Biochemist: The target is a bacterial type II toxin-antitoxin system HicA family toxin: MGRLKVFSGKEICQILQRHDFQEVRRKGSHVIMQKQIHGSTITVPVPDHREIKMGTLMSIIRQSGVQRSEFE

The starting nanobody, numbered sequentially, is: QVQLVESGGGLVRTGGSLRLSCAASGSLSSDVVSKWYRQAPGLQREWIATILPDGDAIYASSVEGRFTGSRENEETVYLYLNNLEPEDTAVYYCEVFDYGTDDQYWGQGTQVTVSS

Structural biologist: All structures and outcomes here come from a prediction model rather than measurement, and may not reflect real binding.

Biochemist: How would you categorise A57G + I58V, in the binder's CDR2: affinity-enhancing, affinity-reducing or affinity-neutral?

Structural biologist: Affinity-enhancing, as predicted, so this mutant becomes the running best. I58 lies against the target's K27 and I32, and the shorter valine keeps the I32 contact. A57 makes a backbone hydrogen bond to the target's K27, whereas glycine here only grazes R25 and K27. These contacts don't explain the gain, and neither swap can take the credit alone.

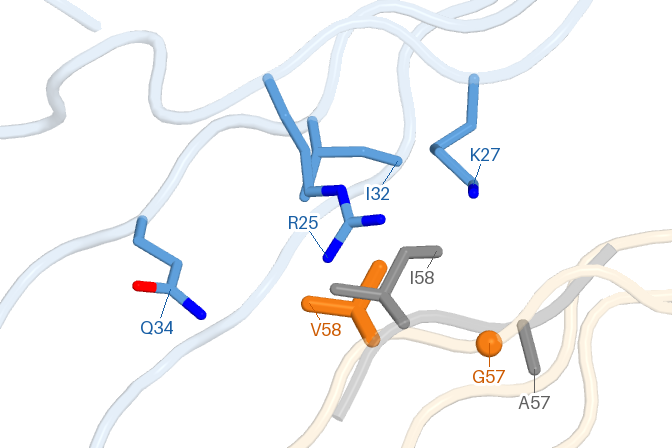
A57G + I58V near the target's R25, K27, I32 and Q34, with old side chains gray, new ones orange and target residues blue. These views use one predicted model apiece and draw its polar contacts as dashes; the text follows the consensus of the predictions, so the two can differ.

Biochemist: Does V58T hurt binding?

Structural biologist: Yes, it is predicted to hurt, so valine stays. Valine rests on I32, in a target strand, while threonine hardly reaches I32 or R25. The two have similar shapes, so trading a methyl for a hydroxyl probably spoils a hydrophobic contact. A new hydrogen bond from the binder's R45 backbone to the target's S40 doesn't compensate.

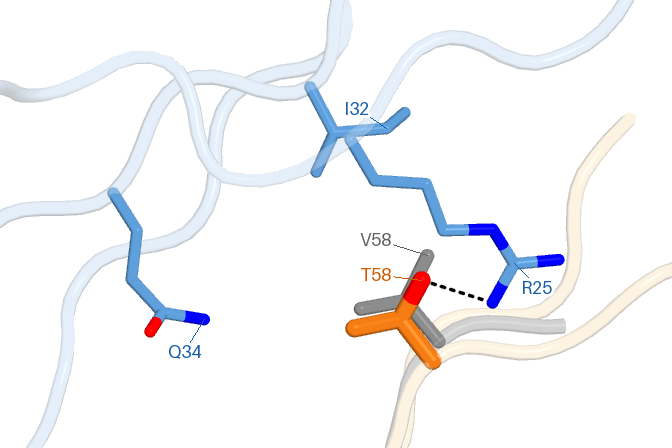
V58T beside the target's R25, I32 and Q34.

Biochemist: Does Y99L, in CDR3, cost us anything?

Structural biologist: Yes, a large predicted loss, and we keep tyrosine. Y99 hydrogen-bonds to the target's P45 backbone and to Q63, and nestles against P47, T56 and S59, linking a strand to a helical surface. With leucine, the model cannot place the binder reliably. Leucine has neither the ring nor the hydroxyl, which likely explains it.

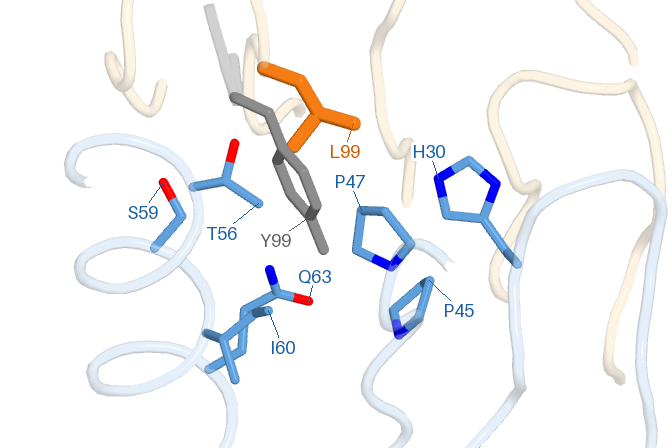
Y99L laid onto the earlier design's pose, with target residues including P45, P47, T56 and Q63.

Biochemist: Does the F97E + Q104H mutant bind less well than the running best?

Structural biologist: Yes, far less well in the prediction, and both swaps are dropped. In CDR3, F97 leans on the target's Q63 and Q104 just brushes R62. The mutant has no dependable binding pose. Replacing a nonpolar ring with a charge could be costly, but I can't separate that from the histidine's effect.

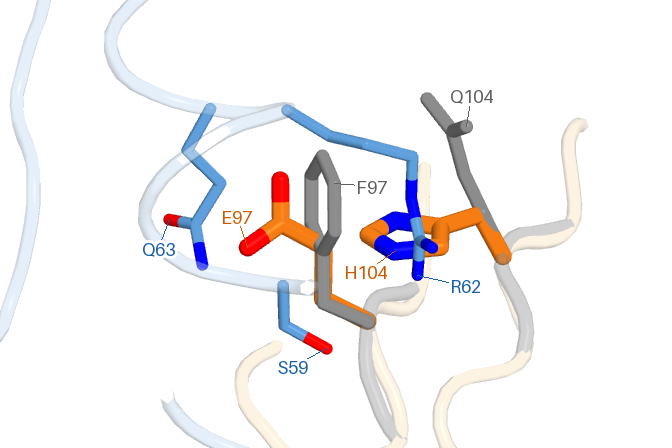
F97E + Q104H overlaid on the earlier design's pose, near the target's S59, R62 and Q63.

Biochemist: I'm curious whether D102N, also in CDR3, leaves the target bound more firmly.

Structural biologist: Yes, much more firmly by the model's estimate, making it the running best. Aspartate sits against the target's helical G55 and M58, hydrogen-bonds to S59 and forms a salt bridge with R62. Asparagine keeps the packing and the bond from its own backbone to R62, replaces the salt bridge with a hydrogen bond, and bonds to the S59 backbone. The binder's Y99 also gains a backbone-to-backbone bond with the target's T56. Perhaps shielding a charge from water here costs more than the salt bridge repays.

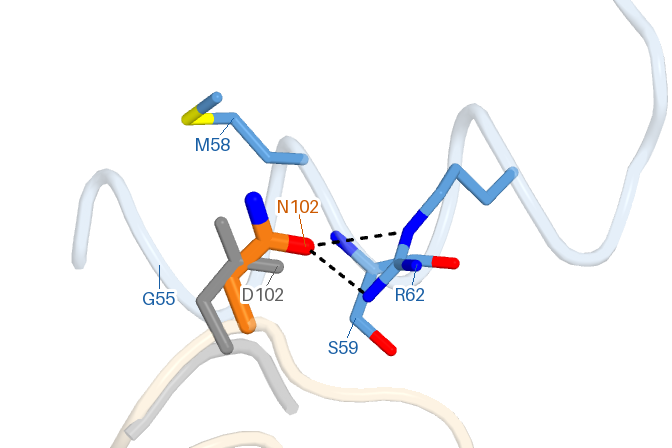
D102N against the target's G55, M58, S59 and R62.

Biochemist: Which category does G57K + N102H fall into?

Structural biologist: Strongly affinity-reducing, the model says, so neither swap is kept. In the running best, the G57 backbone hydrogen-bonds to the target's K27, but lysine holds no steady contact. Histidine still lies on the target's G55 and M58, yet loses asparagine's bonds to S59 and R62, and the binder's Y99 loses its backbone pairing with T56. A positive charge near K27 or a bulky ring against the helix could each be responsible.

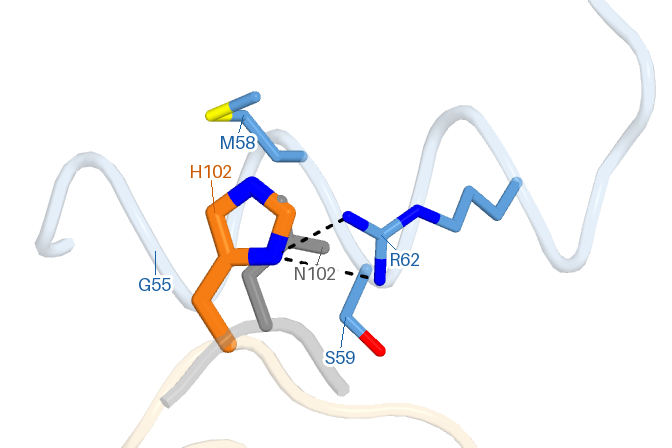
N102H with the target's G55, M58, S59 and R62.

Biochemist: Does going back with G57A hurt?

Structural biologist: No, predicted binding is essentially unchanged, and glycine stays. Both residues hydrogen-bond to the target's K27 through their backbone, which needs no help from a methyl group. That hints that valine mattered more in the first mutant, although the binder has changed since then.

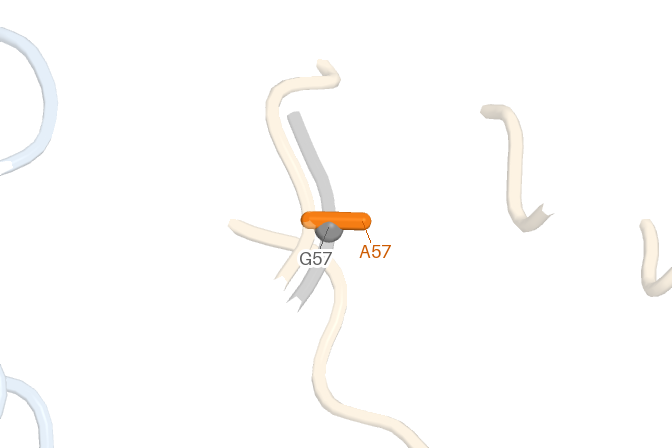
G57A, with no target residue close enough to be drawn.

Biochemist: Is there a cost to L52A, in CDR2?

Structural biologist: Yes, a heavy one is expected, so leucine remains. L52 reaches across the target's K27, I32 and P45, whose carbon atoms offer a nonpolar patch on the strands. With alanine, the model finds no convincing complex. A lone methyl presumably cannot cover that patch.

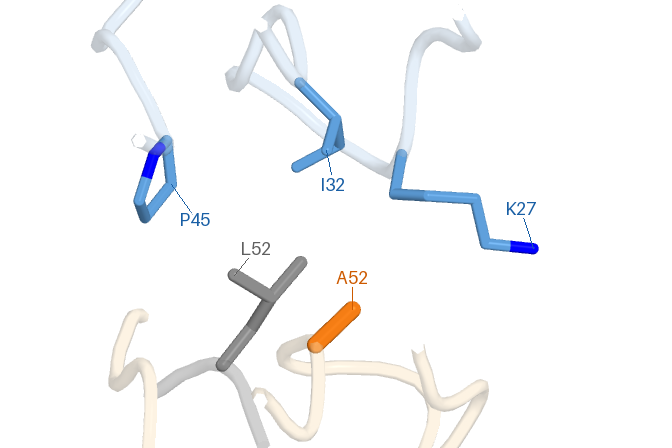
L52A facing the target's K27, I32 and P45.

Biochemist: Does the N102S mutant bind less well than the running best?

Structural biologist: No, it is predicted to bind better, and it takes over as the running best. Serine keeps the contacts with the target's G55 and M58 and the bond from its own backbone to R62, while giving up asparagine's other hydrogen bonds. The binder's D98 backbone now bonds to the target's S59. I infer that a small, uncharged residue lets CDR3 settle against the helix, and that this matters more than side-chain bonding at 102.

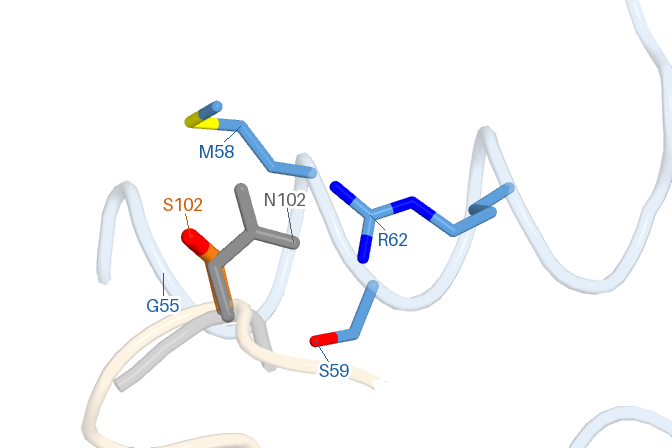
N102S next to the target's G55, M58, S59 and R62.

Biochemist: I'd like to know whether F97Y holds the target more firmly.

Structural biologist: No, about as firmly in the model, so we stay with phenylalanine. Both rings rest on the target's R62 and Q63, and the added hydroxyl finds no partner there. A salt bridge appears between the binder's E64 and the target's R25, without evident benefit.

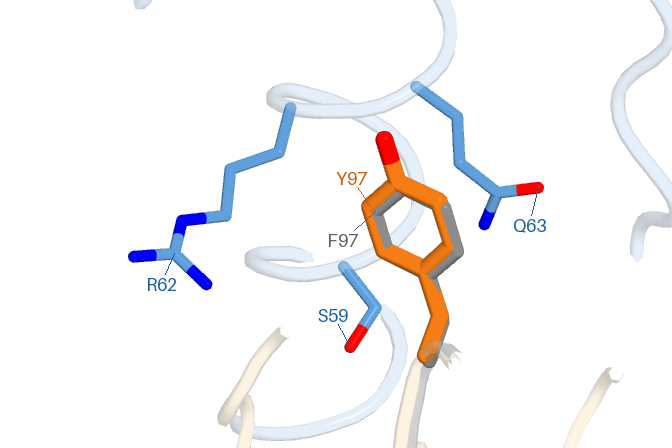
F97Y by the target's S59, R62 and Q63.

Biochemist: How would you categorise F97L?

Structural biologist: Affinity-neutral, as computed, and the running best is unchanged. Leucine keeps phenylalanine's contact with the target's Q63 but not with R62, and the binder's K35 stops packing against Q63. An aromatic ring seems optional here, provided some nonpolar bulk remains.

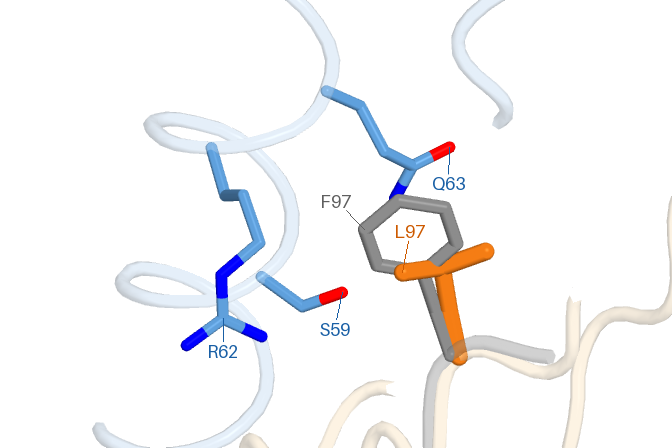
F97L alongside the target's S59, R62 and Q63.

Biochemist: With serine now at 102, does Y99L hurt?

Structural biologist: Yes, predicted binding falls sharply again, and tyrosine stays. Leucine only skims the target's G55, T56 and S59, losing tyrosine's hydrogen bonds to P45, T56 and Q63. The binder's D98 also lets go of the target's S59. CDR2 contacts change too: L52 moves from the target's K27 to H30, and P53 leaves H30. This suggests that Y99 helps position the whole binder.

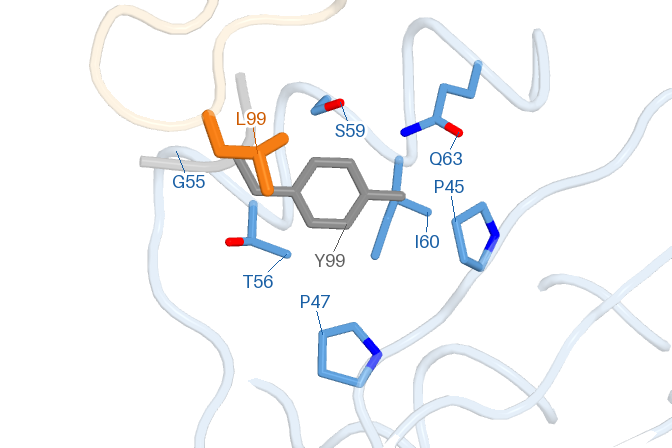
Y99L among target residues including P45, P47, T56, S59 and Q63.

Biochemist: Does L52Q + Y99W cost us binding?

Structural biologist: Yes, a great deal by prediction, so both are discarded. The binder's L52 covers the target's K27, I32 and P45, and Y99 spans from P45 to the helix, but this mutant yields no trustworthy pose. Glutamine may be too polar for the patch, and tryptophan may be too large and lacks the hydroxyl. The pair doesn't tell us how much each contributes.

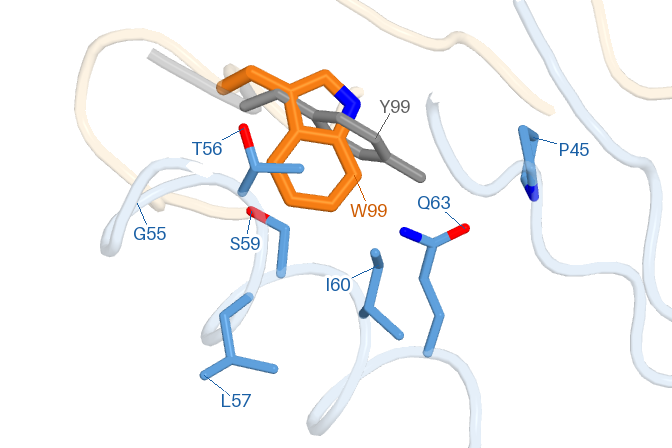
Y99W placed on the earlier design's pose, with target residues including P45, T56, S59 and Q63.

Biochemist: Does the Y99H mutant bind less well than the running best?

Structural biologist: Yes, far less well in the model, and it isn't kept. Histidine still touches the target's T56 and hydrogen-bonds to S59 and Q63, but loses tyrosine's contacts with P45 and P47. The binder's L52 also slips off the target's K27 and I32. A polar ring alone seems insufficient, probably because this one is too short to reach the P45 backbone.

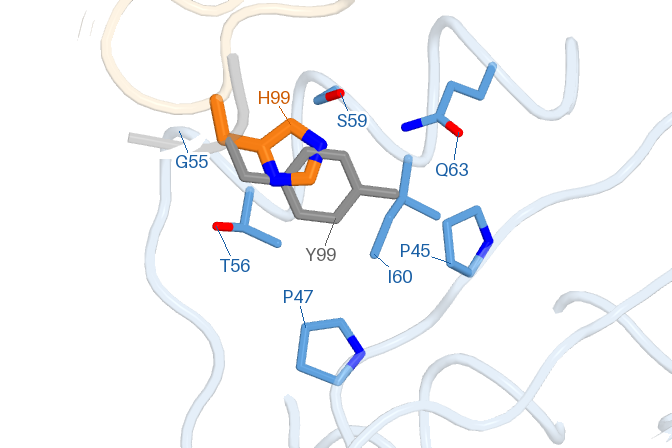
Y99H with the target's P45, P47, T56, S59 and Q63 among the residues drawn.

Biochemist: I wonder whether Y99P leaves the target more firmly bound.

Structural biologist: No, much less firmly, as modelled, so it is set aside. Proline contacts only the target's G55. It lacks both tyrosine's reach and a backbone NH, and the hydrogen bonds to P45, T56 and Q63 all disappear. The binder's L52 and D56 also lose the target's K27, and new contacts, such as the binder's T50 on the target's P45, don't make up for it.

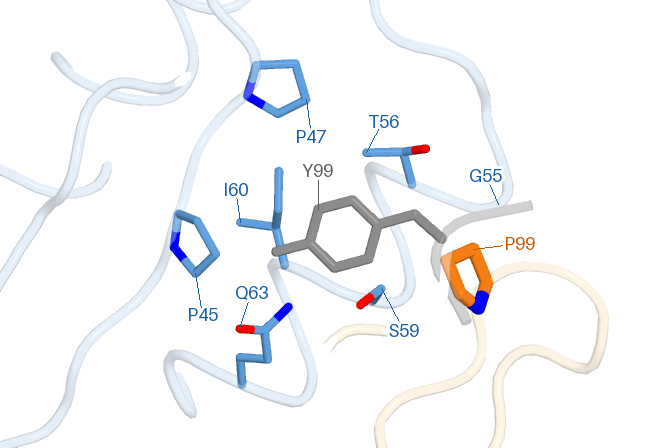
Y99P near target residues including P45, G55, T56 and Q63.

Biochemist: Where would you place Y99K: enhancing, reducing or neutral?

Structural biologist: Severely affinity-reducing in the prediction, so tyrosine remains. The model gives no reliable arrangement for the complex. Lysine is long, but a flexible, charged chain probably cannot reproduce a flat ring fitted against the target's P47, T56 and S59 while also bonding to P45.

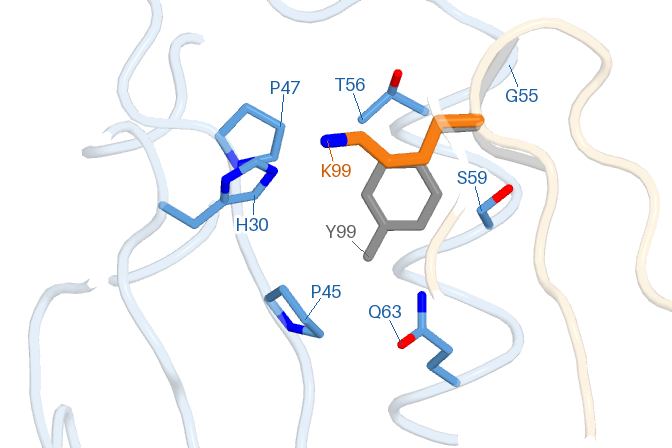
Y99K superimposed on the earlier design's pose, with target residues including P45, P47, T56 and Q63.

Biochemist: Does D103E, in CDR3, hurt binding?

Structural biologist: No, the expected binding is essentially the same, and aspartate stays. Either acid makes only glancing contact with the target's R62. The extra length creates no salt bridge, so this position appears peripheral.

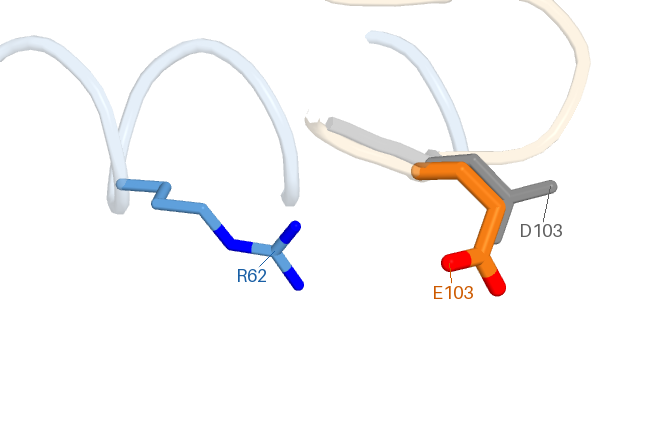
D103E near the target's R62.

Biochemist: Which design comes out best overall?

Structural biologist: The one carrying A57G + I58V + D102S relative to the start. It has a confidently modelled interface and is predicted to bind far better than the starting nanobody. Its sequence is: QVQLVESGGGLVRTGGSLRLSCAASGSLSSDVVSKWYRQAPGLQREWIATILPDGDGVYASSVEGRFTGSRENEETVYLYLNNLEPEDTAVYYCEVFDYGTSDQYWGQGTQVTVSS

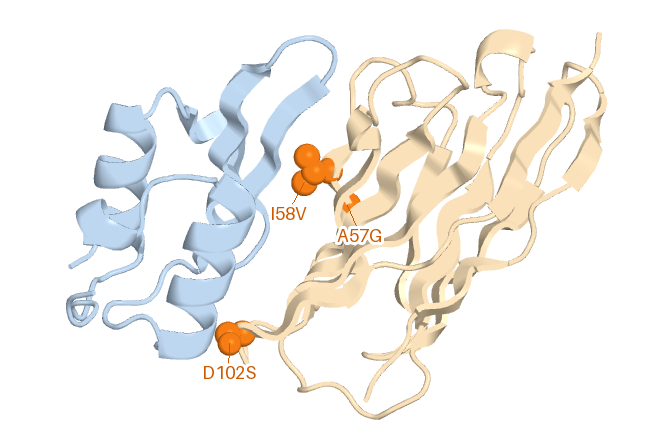
The final complex, with the target pale blue, the binder pale orange and side chains that differ from the start as orange spheres.

Biochemist: So what does this target want from a binder?

Structural biologist: The predictions favor a binder that grips both its strands and its helical face. Keep tyrosine at 99, bridging the target's P45 and P47 to T56, S59 and Q63, since leucine, histidine, proline and lysine all fare much worse. Cover the target's K27, I32 and P45 with hydrophobic side chains, leucine at 52 and valine at 58, and avoid shrinking the former to alanine or making the latter polar. At 102, against the target's G55 and M58, they favor something small and uncharged, serine above asparagine, and both above aspartate despite its salt bridge.

There is more freedom elsewhere: glycine or alanine at 57, phenylalanine, tyrosine or leucine at 97, and either acid at 103. Lysine at 57, glutamate at 97 and histidine at 102 are suspect, though each appears only alongside another swap. The binder's V33, K35 and W47 also contact the target, around S40 to P45, but no mutant tests them.